# Reshaping a minibinder for a Sorangium lipoprotein

A methionine, long, flexible and nonpolar, marks the site on the target, a type VI lipoprotein IgE-like C-terminal domain-containing protein from Sorangium. It sits in a helix, just ahead of a loop carrying a proline and two acidic residues. All structures and binding changes described here were computed from modelled interfaces, and none was measured.

Target sequence: MKRPALRAVLGVSLGVAVVGCGSAQRQIQLTIRPSTDMNESRSCYVLARAIDDKAFATESYDDVAAKAMAPDESVLSSIAVLPGVEQKVTLPVPEKGRIAVYALYRQPADDSWRLLLLATPPEKMELRLMRARMCWASEDRSRGAAGACGTGGEGRR

Starting 90-residue minibinder: MKLLKELTLNDPKSGNKVKVKFYEEDGKKVAFKIFILANGKKIISSPIKEEYYKGTKEQYEDHKEIVSKKYPDLKKVYDEIIKALDEFFS

Predicted starting complex, target first:
């Protein structure tokens, strides 16, 4: 009685979840590869959000940093990244808006602390976090696109 | 994993809750920070492992002034989280 009922409940729940709305939702894998001098050799908060182009264009660093500490519904993932320590994260591709990724450097060198991904992003991509800059790379030959890691020198760190 | 301790903190301004769950598996300690938004949505942080928890503390220090301007109660919440992390991992 007790255990057969539990197994029956699990079977029904699994079946429903598999055929639920959006069960084929696309996901991507981000490999986060920080250099040993990333963020002045201190940890760096990396935030992934589902937002639209207007929010990405208008929000300040302070607005985004507040979302890392007090997230809202837009936050997909939040990660403390350590210098020299690789991490992998899986993100759902939103049905509306785009994935934005932010590296909250203490002193960002330029606007590369944030990236707005394409609406259909690569299934696998790498984020390289350098001292004060972030760039991305992918095997889908998105090289040369905005925010992409430039030429080989950055990949050796 | 075996749950050893759970901390629940409230942010009155946003209505959000922050839970920190502390686990042990095979002699290794790990913690998870879970934000529970007012609408019930849960946002789970990356694992806070014994070798990495100091990075979480550094991040809070780097952003605490920004957070205090917008969410004055959250500084106290994060101070309590840091204290609990230190007690658990030390």
């Amino acid at each position: 009685m007790k255990r057969p009922a539990l197994r029956a409940v699990l079977g029904v729940s699994l079946g429903v979840a598999v055929v639920g709305c959006g069960s084929a939702q696309r996901q991507i894998q981000l490999t986060i590869r920080p250099s040993t001098d990333m963020n002045e050799s201190r940890s760096c908060y990396v935030l992934a959000r589902a937002i639209d182009d207007k929010a990405f264009a208008t929000e300040s660093y302070d607005d985004v940093a507040a979302k890392a500490m007090a997230p809202d519904e837009s936050v997909l993932s939040s990660i403390a990244v350590l210098p020299g320590v690789e991490q992998k994260v899986t993100l759902p591709v939103p049905e509306k808006g785009r994935i934005a990724v932010y590296a909250l450097y203490r002193q960002p060198a330029d606007d590369s602390w944030r990236l707005l991904l394409l609406a259909t992003p690569p299934e696998k991509m790498e984020l390289r976090l350098m001292r004060a800059r972030m760039c991305w790379a992918s095997e889908d030959r998105s090289r040369g696109a905005a925010g992409a890691c430039g030429t080989g020198g950055e990949g050796r760190r | 994993m075996k749950l050893l301790k759970e901390l629940t903190l409230n942010d009155p301004k946003s209505g959000n809750k922050v839970k920190v769950k502390f686990y042990e598996e095979d002699g290794k300690k790990v913690a998870f920070k879970i934000f529970i938004l007012a609408n019930g949505k849960k946002i789970i942080s990356s694992p806070i492992k014994e070798e990495y928890y100091k990075g979480t503390k550094e991040q809070y220090e780097d952003h605490k002034e920004i957070v205090s301007k917008k969410y004055p109660d959250l500084k106290k919440v994060y101070d309590e989280i840091i204290k609990a992390l230190d007690e658990f991992f030390s």

Each variant was built on the best design so far and compared with it. Substitutions always refer to the binder.

## Leu37→Arg/Asp62→Gln

Binder Leu37, in the third strand, lay against target Asp72 and Glu73. Binder Asp62, in the first helix, formed salt bridges with target Arg42 and Arg106. The pair was predicted to be very harmful and was dropped.

The model could not place this variant reliably. Removing a negative charge beside two arginines is a plausible cause, but the loss of leucine may also have mattered.

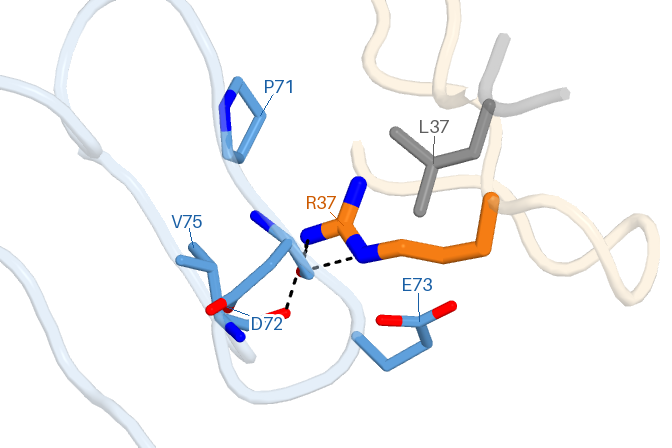
Leu37→Arg near target Pro71, Asp72 and Glu73, with the old side chain gray, the new one orange and target residues blue. Only one of the repeated predictions is pictured each time, with dashes for its possible hydrogen bonds; only those that persist from model to model count as bonds in the text.

## Glu58→Gln/Val67→Met

In the binder's first helix, Glu58 hydrogen-bonded to target Ser43, and Val67 rested on target Met69. Changing both was predicted to be harmless but no help, so the starting design stayed.

The binder shifted, bringing Gln58 against target Arg42 and Met67 against target Ala65 and Ala66. Contacts gained and lost elsewhere may have balanced out.

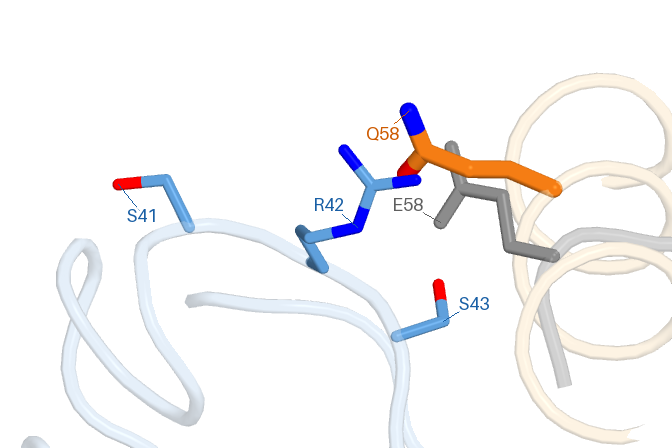
Glu58→Gln beside target Ser41, Arg42 and Ser43.

## Phe35→Ile/Val67→Ala

Binder Phe35, in the third strand, touched target Pro71, while binder Val67 touched target Met69. Shrinking both was computed to be favorable, and this became the best design so far.

Ile35 kept the proline contact, and Ala67 met target Ala66 as well as Met69. Binder His63 and Leu74 also reached Met69, although binder Asp62 lost its salt bridge to target Arg42. Smaller side chains may have let the binder settle around the methionine, but neither substitution was tried alone.

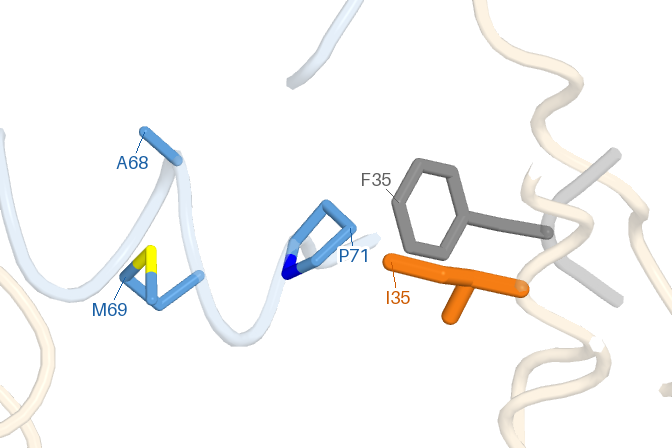
Phe35→Ile with target Ala68, Met69 and Pro71.

## Asn16→Arg/Tyr78→Gln

Binder Asn16, in the second strand, hydrogen-bonded to the backbone of target Pro71. Binder Tyr78, in the second helix, leaned on target Met69 and hydrogen-bonded to its backbone. The model judged the pair strongly unfavorable, and it was discarded.

The new side chains preserved these interactions, and Arg16 even reached target Ala70, so the contacts did not explain the loss. Glutamine may cover methionine less well than an aromatic ring does, or arginine may have been hard to accommodate.

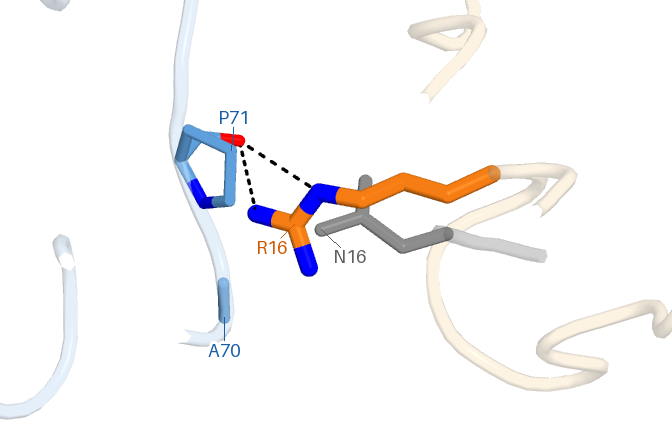
Asn16→Arg next to target Ala70 and Pro71.

## Glu58→Lys/Tyr78→Phe

By now binder Glu58 formed a salt bridge with target Arg42, and binder Tyr78 still held target Met69. These substitutions were predicted to be severely harmful and were not kept.

No dependable binding arrangement emerged. Lysine would bring a positive charge toward the arginine, and phenylalanine lacks the hydroxyl needed for the backbone hydrogen bond. Either could have been responsible.

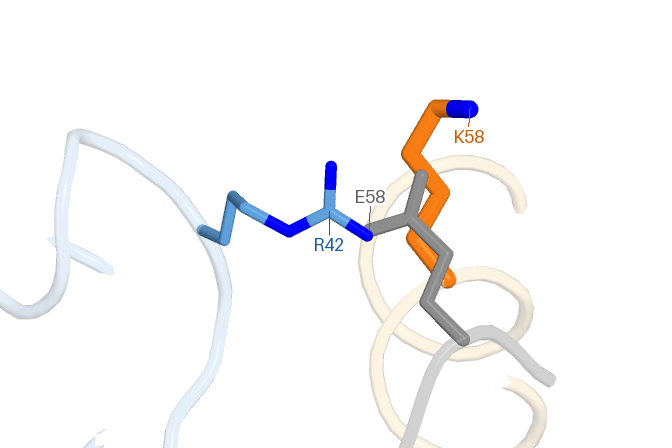
Glu58→Lys with target Arg42.

## Ile35→Leu

Binder Ile35 sat against target Pro71. Exchanging it for its isomer was computed to be highly unfavorable, so isoleucine stayed.

Leu35 still touched the proline, leaving no clear explanation in the contacts. Isoleucine branches closer to the backbone and suits strands well, so shape may have mattered. The earlier phenylalanine had also reached the proline, suggesting that nonpolar contact alone was a poor guide here.

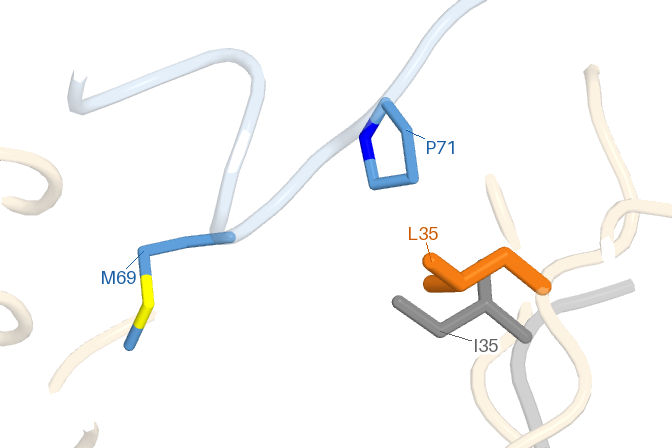
Ile35→Leu near target Met69 and Pro71.

## Ile66→Tyr

Binder Ile66, in the first helix, contacted target Asp62. Tyrosine here was predicted to be harmful and was rejected.

The ring spread across target Tyr61, Asp62 and Ala65, and binder Lys69 gained a salt bridge to that aspartate. However, binder His63 left target Tyr61 and Ala65, and binder Ala67 left target Ala66. The bulkier residue may have disturbed the seating of the helix.

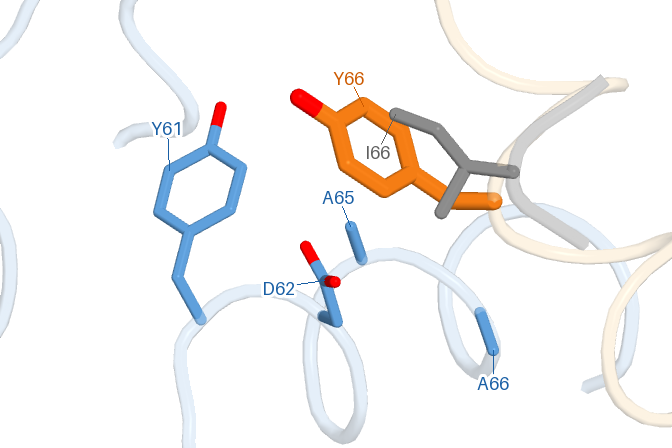
Ile66→Tyr with target Tyr61, Asp62, Ala65 and Ala66, the old binder overlaid on the new pose.

## Asp86→Glu/Ser90→Gln

Binder Asp86, in the second helix, and Ser90, at the chain's end, had no lasting contact with the target. Replacing them was computed to be neutral, and the originals remained.

The new residues also stayed clear of the target, which probably explains why so little changed.

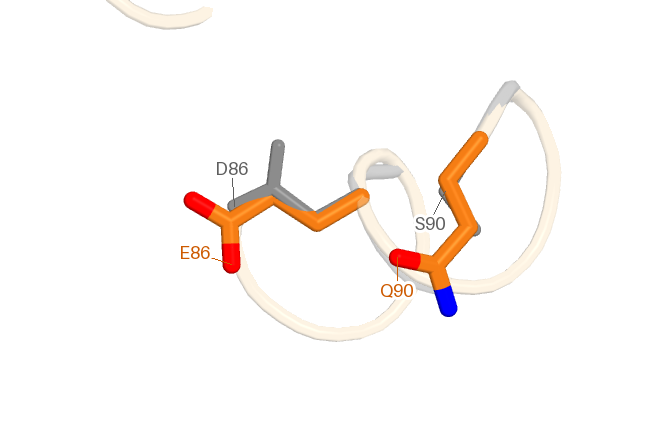
Asp86→Glu/Ser90→Gln, the old binder overlaid on the new pose, with no target residue close enough to draw.

## Tyr71→Phe

Binder Tyr71, in the loop between the helices, lay against target Ala70. Removing its hydroxyl was predicted to be harmless, without a gain worth carrying forward.

Phe71 made the same contact, suggesting that the ring was enough for this small nonpolar neighbor.

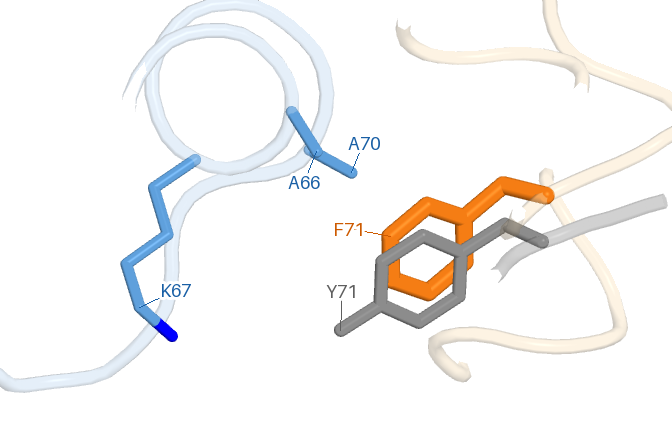
Tyr71→Phe beside target Ala66, Lys67 and Ala70.

## Tyr60→Phe/Lys69→Leu

In the binder's first helix, Tyr60 rested against target Met69, and Lys69 only grazed target Asp62. The pair was computed to be unfavorable and was set aside.

Phe60 merely brushed target Tyr45 and Met69, while Leu69 had no consistent partner. Binder Gln59 also lost a hydrogen bond to the backbone of target Tyr45. Looser contact with the methionine or removal of a positive charge near the aspartate could account for the decline.

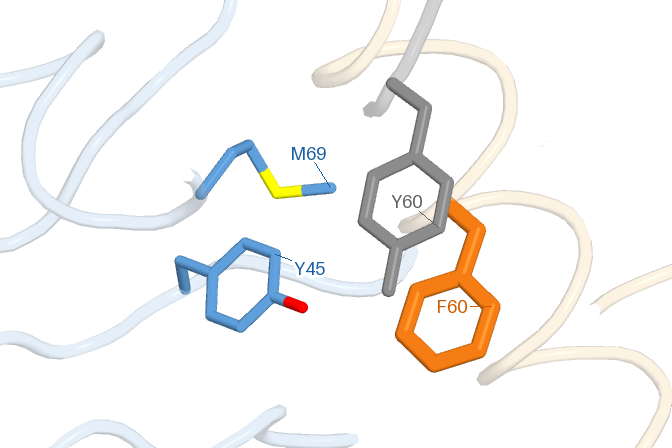
Tyr60→Phe with target Tyr45 and Met69.

## Gly55→Gln

Binder Gly55, early in the first helix, made only glancing contact with target Ser43. Glutamine was predicted to be helpful, giving a new best design so far.

Gln55 reached target Leu82. Binder His63 traded target Tyr61 and Ala65 for Tyr45, binder Lys69 formed a salt bridge with target Asp62, and binder Gln59 lost its backbone hydrogen bond to Tyr45. Glutamine probably filled space that glycine left empty, and its greater preference for helices may have helped.

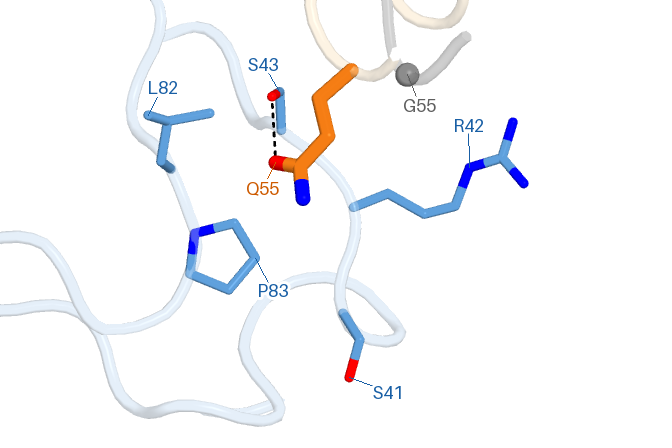
Gly55→Gln near target Arg42, Ser43, Leu82 and Pro83.

## Asn39→Ser/Gln59→Leu

Binder Asn39, in a loop, touched and hydrogen-bonded to target Glu73. Binder Gln59, in the first helix, lay against target Tyr45. Together the substitutions were computed to be favorable, and both were carried forward.

Ser39 kept the hydrogen bond, while Leu59 nestled against target Ser43, Cys44, Tyr45 and Ala80. Binder Lys33 and Ser46 gained hydrogen bonds to target Tyr45 and Gln87, respectively, and binder Tyr52 contacted target Val85. Leucine plausibly suited this largely nonpolar patch, though its contribution could not be separated from serine's.

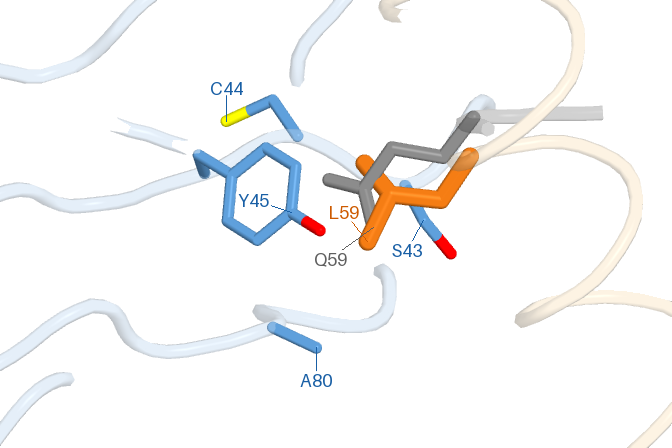
Gln59→Leu against target Ser43, Cys44, Tyr45 and Ala80.

## Lys70→Gln

Binder Lys70, at the end of the first helix, skimmed target Asp63 and Ala66. Glutamine made no real difference to predicted binding and was not adopted.

Gln70 hydrogen-bonded to target Asp63, perhaps just making up for the lost charge attraction.

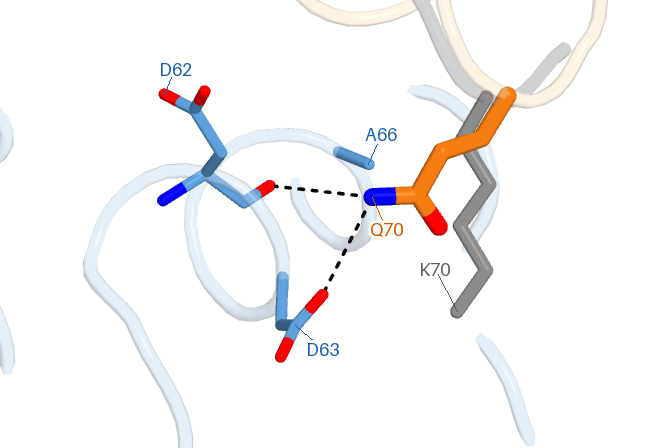
Lys70→Gln near target Asp62, Asp63 and Ala66.

## Lys41→Arg/Ile43→Leu

In the binder's fourth strand, Lys41 hydrogen-bonded to the backbones of target Glu73 and Val75, and Ile43 touched target Pro71 and Val75. The pair was predicted to be harmless but no better, and was left out.

Arg41 formed a salt bridge with Glu73 and kept the bond to Val75, while Leu43 retained isoleucine's partners. Salt bridges exposed to water often add little, which may have applied here.

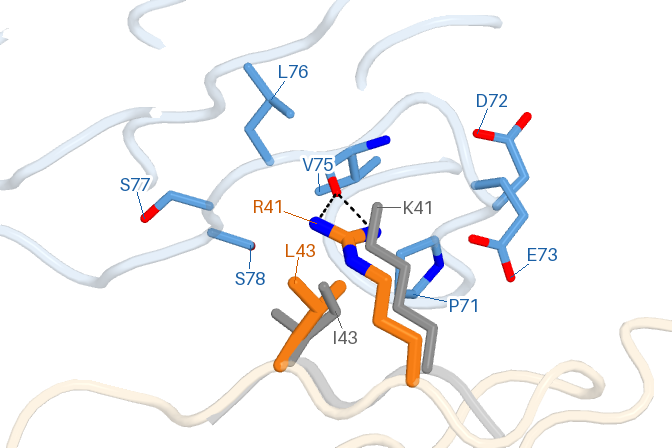
Lys41→Arg/Ile43→Leu with target Pro71, Asp72, Glu73 and Val75.

## Ile43→Leu

Binder Ile43, lying on target Pro71 and Val75, was next changed alone. This was computed to be neutral, and isoleucine was retained.

Leu43 touched the same residues. Unlike binder position 35, this position seemed to accept either isomer, and the result suggested that Arg41 had added little in the previous variant.

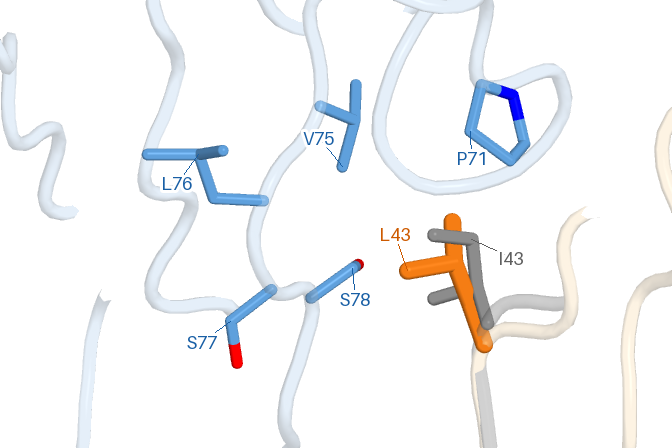
Ile43→Leu near target Pro71, Val75 and Ser78.

## The final design

The best design overall carried Phe35→Ile/Asn39→Ser/Gly55→Gln/Gln59→Leu/Val67→Ala. Its predicted binding was far better than that of the starting design, and its interface was modelled with confidence.

Final sequence: MKLLKELTLNDPKSGNKVKVKFYEEDGKKVAFKIIILASGKKIISSPIKEEYYKQTKELYEDHKEIASKKYPDLKKVYDEIIKALDEFFS

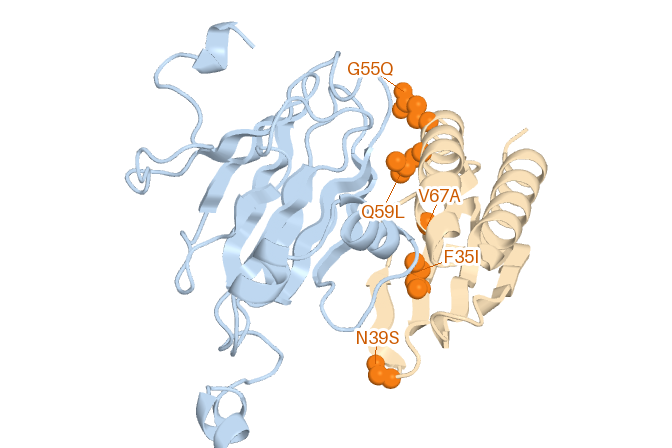
The final complex, with the target pale blue, the binder pale orange and side chains that differ from the start as orange spheres.

## What this target wants from a binder

The predictions favored close, mostly nonpolar cover around target Met69, supplied by binder Tyr60, His63, Lys64, Ala67, Leu74 and Tyr78. Against target Pro71, they preferred isoleucine to leucine at binder position 35 but accepted either at 43. Either tyrosine or phenylalanine at binder position 71 served for target Ala70.

Near target Tyr45 and Leu82, they favored glutamine over glycine at binder position 55, and leucine at 59, which was tested only alongside Ser39. Polar partners completed the modelled interface: acidic binder residues 58 and 62 by the target's arginines, binder Lys69 by target Asp62, and hydrogen-bond donors at binder positions 16, 39 and 41 along the target's Pro71 to Val75 loop.

The predictions argued against leucine at binder position 35 and tyrosine at 66. Evidence from paired substitutions also urged caution about reversing the charge at 58, removing it at 62 or 69, placing arginine at 16 or 37, and replacing Tyr60 or Tyr78. Extra contacts alone did not ensure better predicted binding.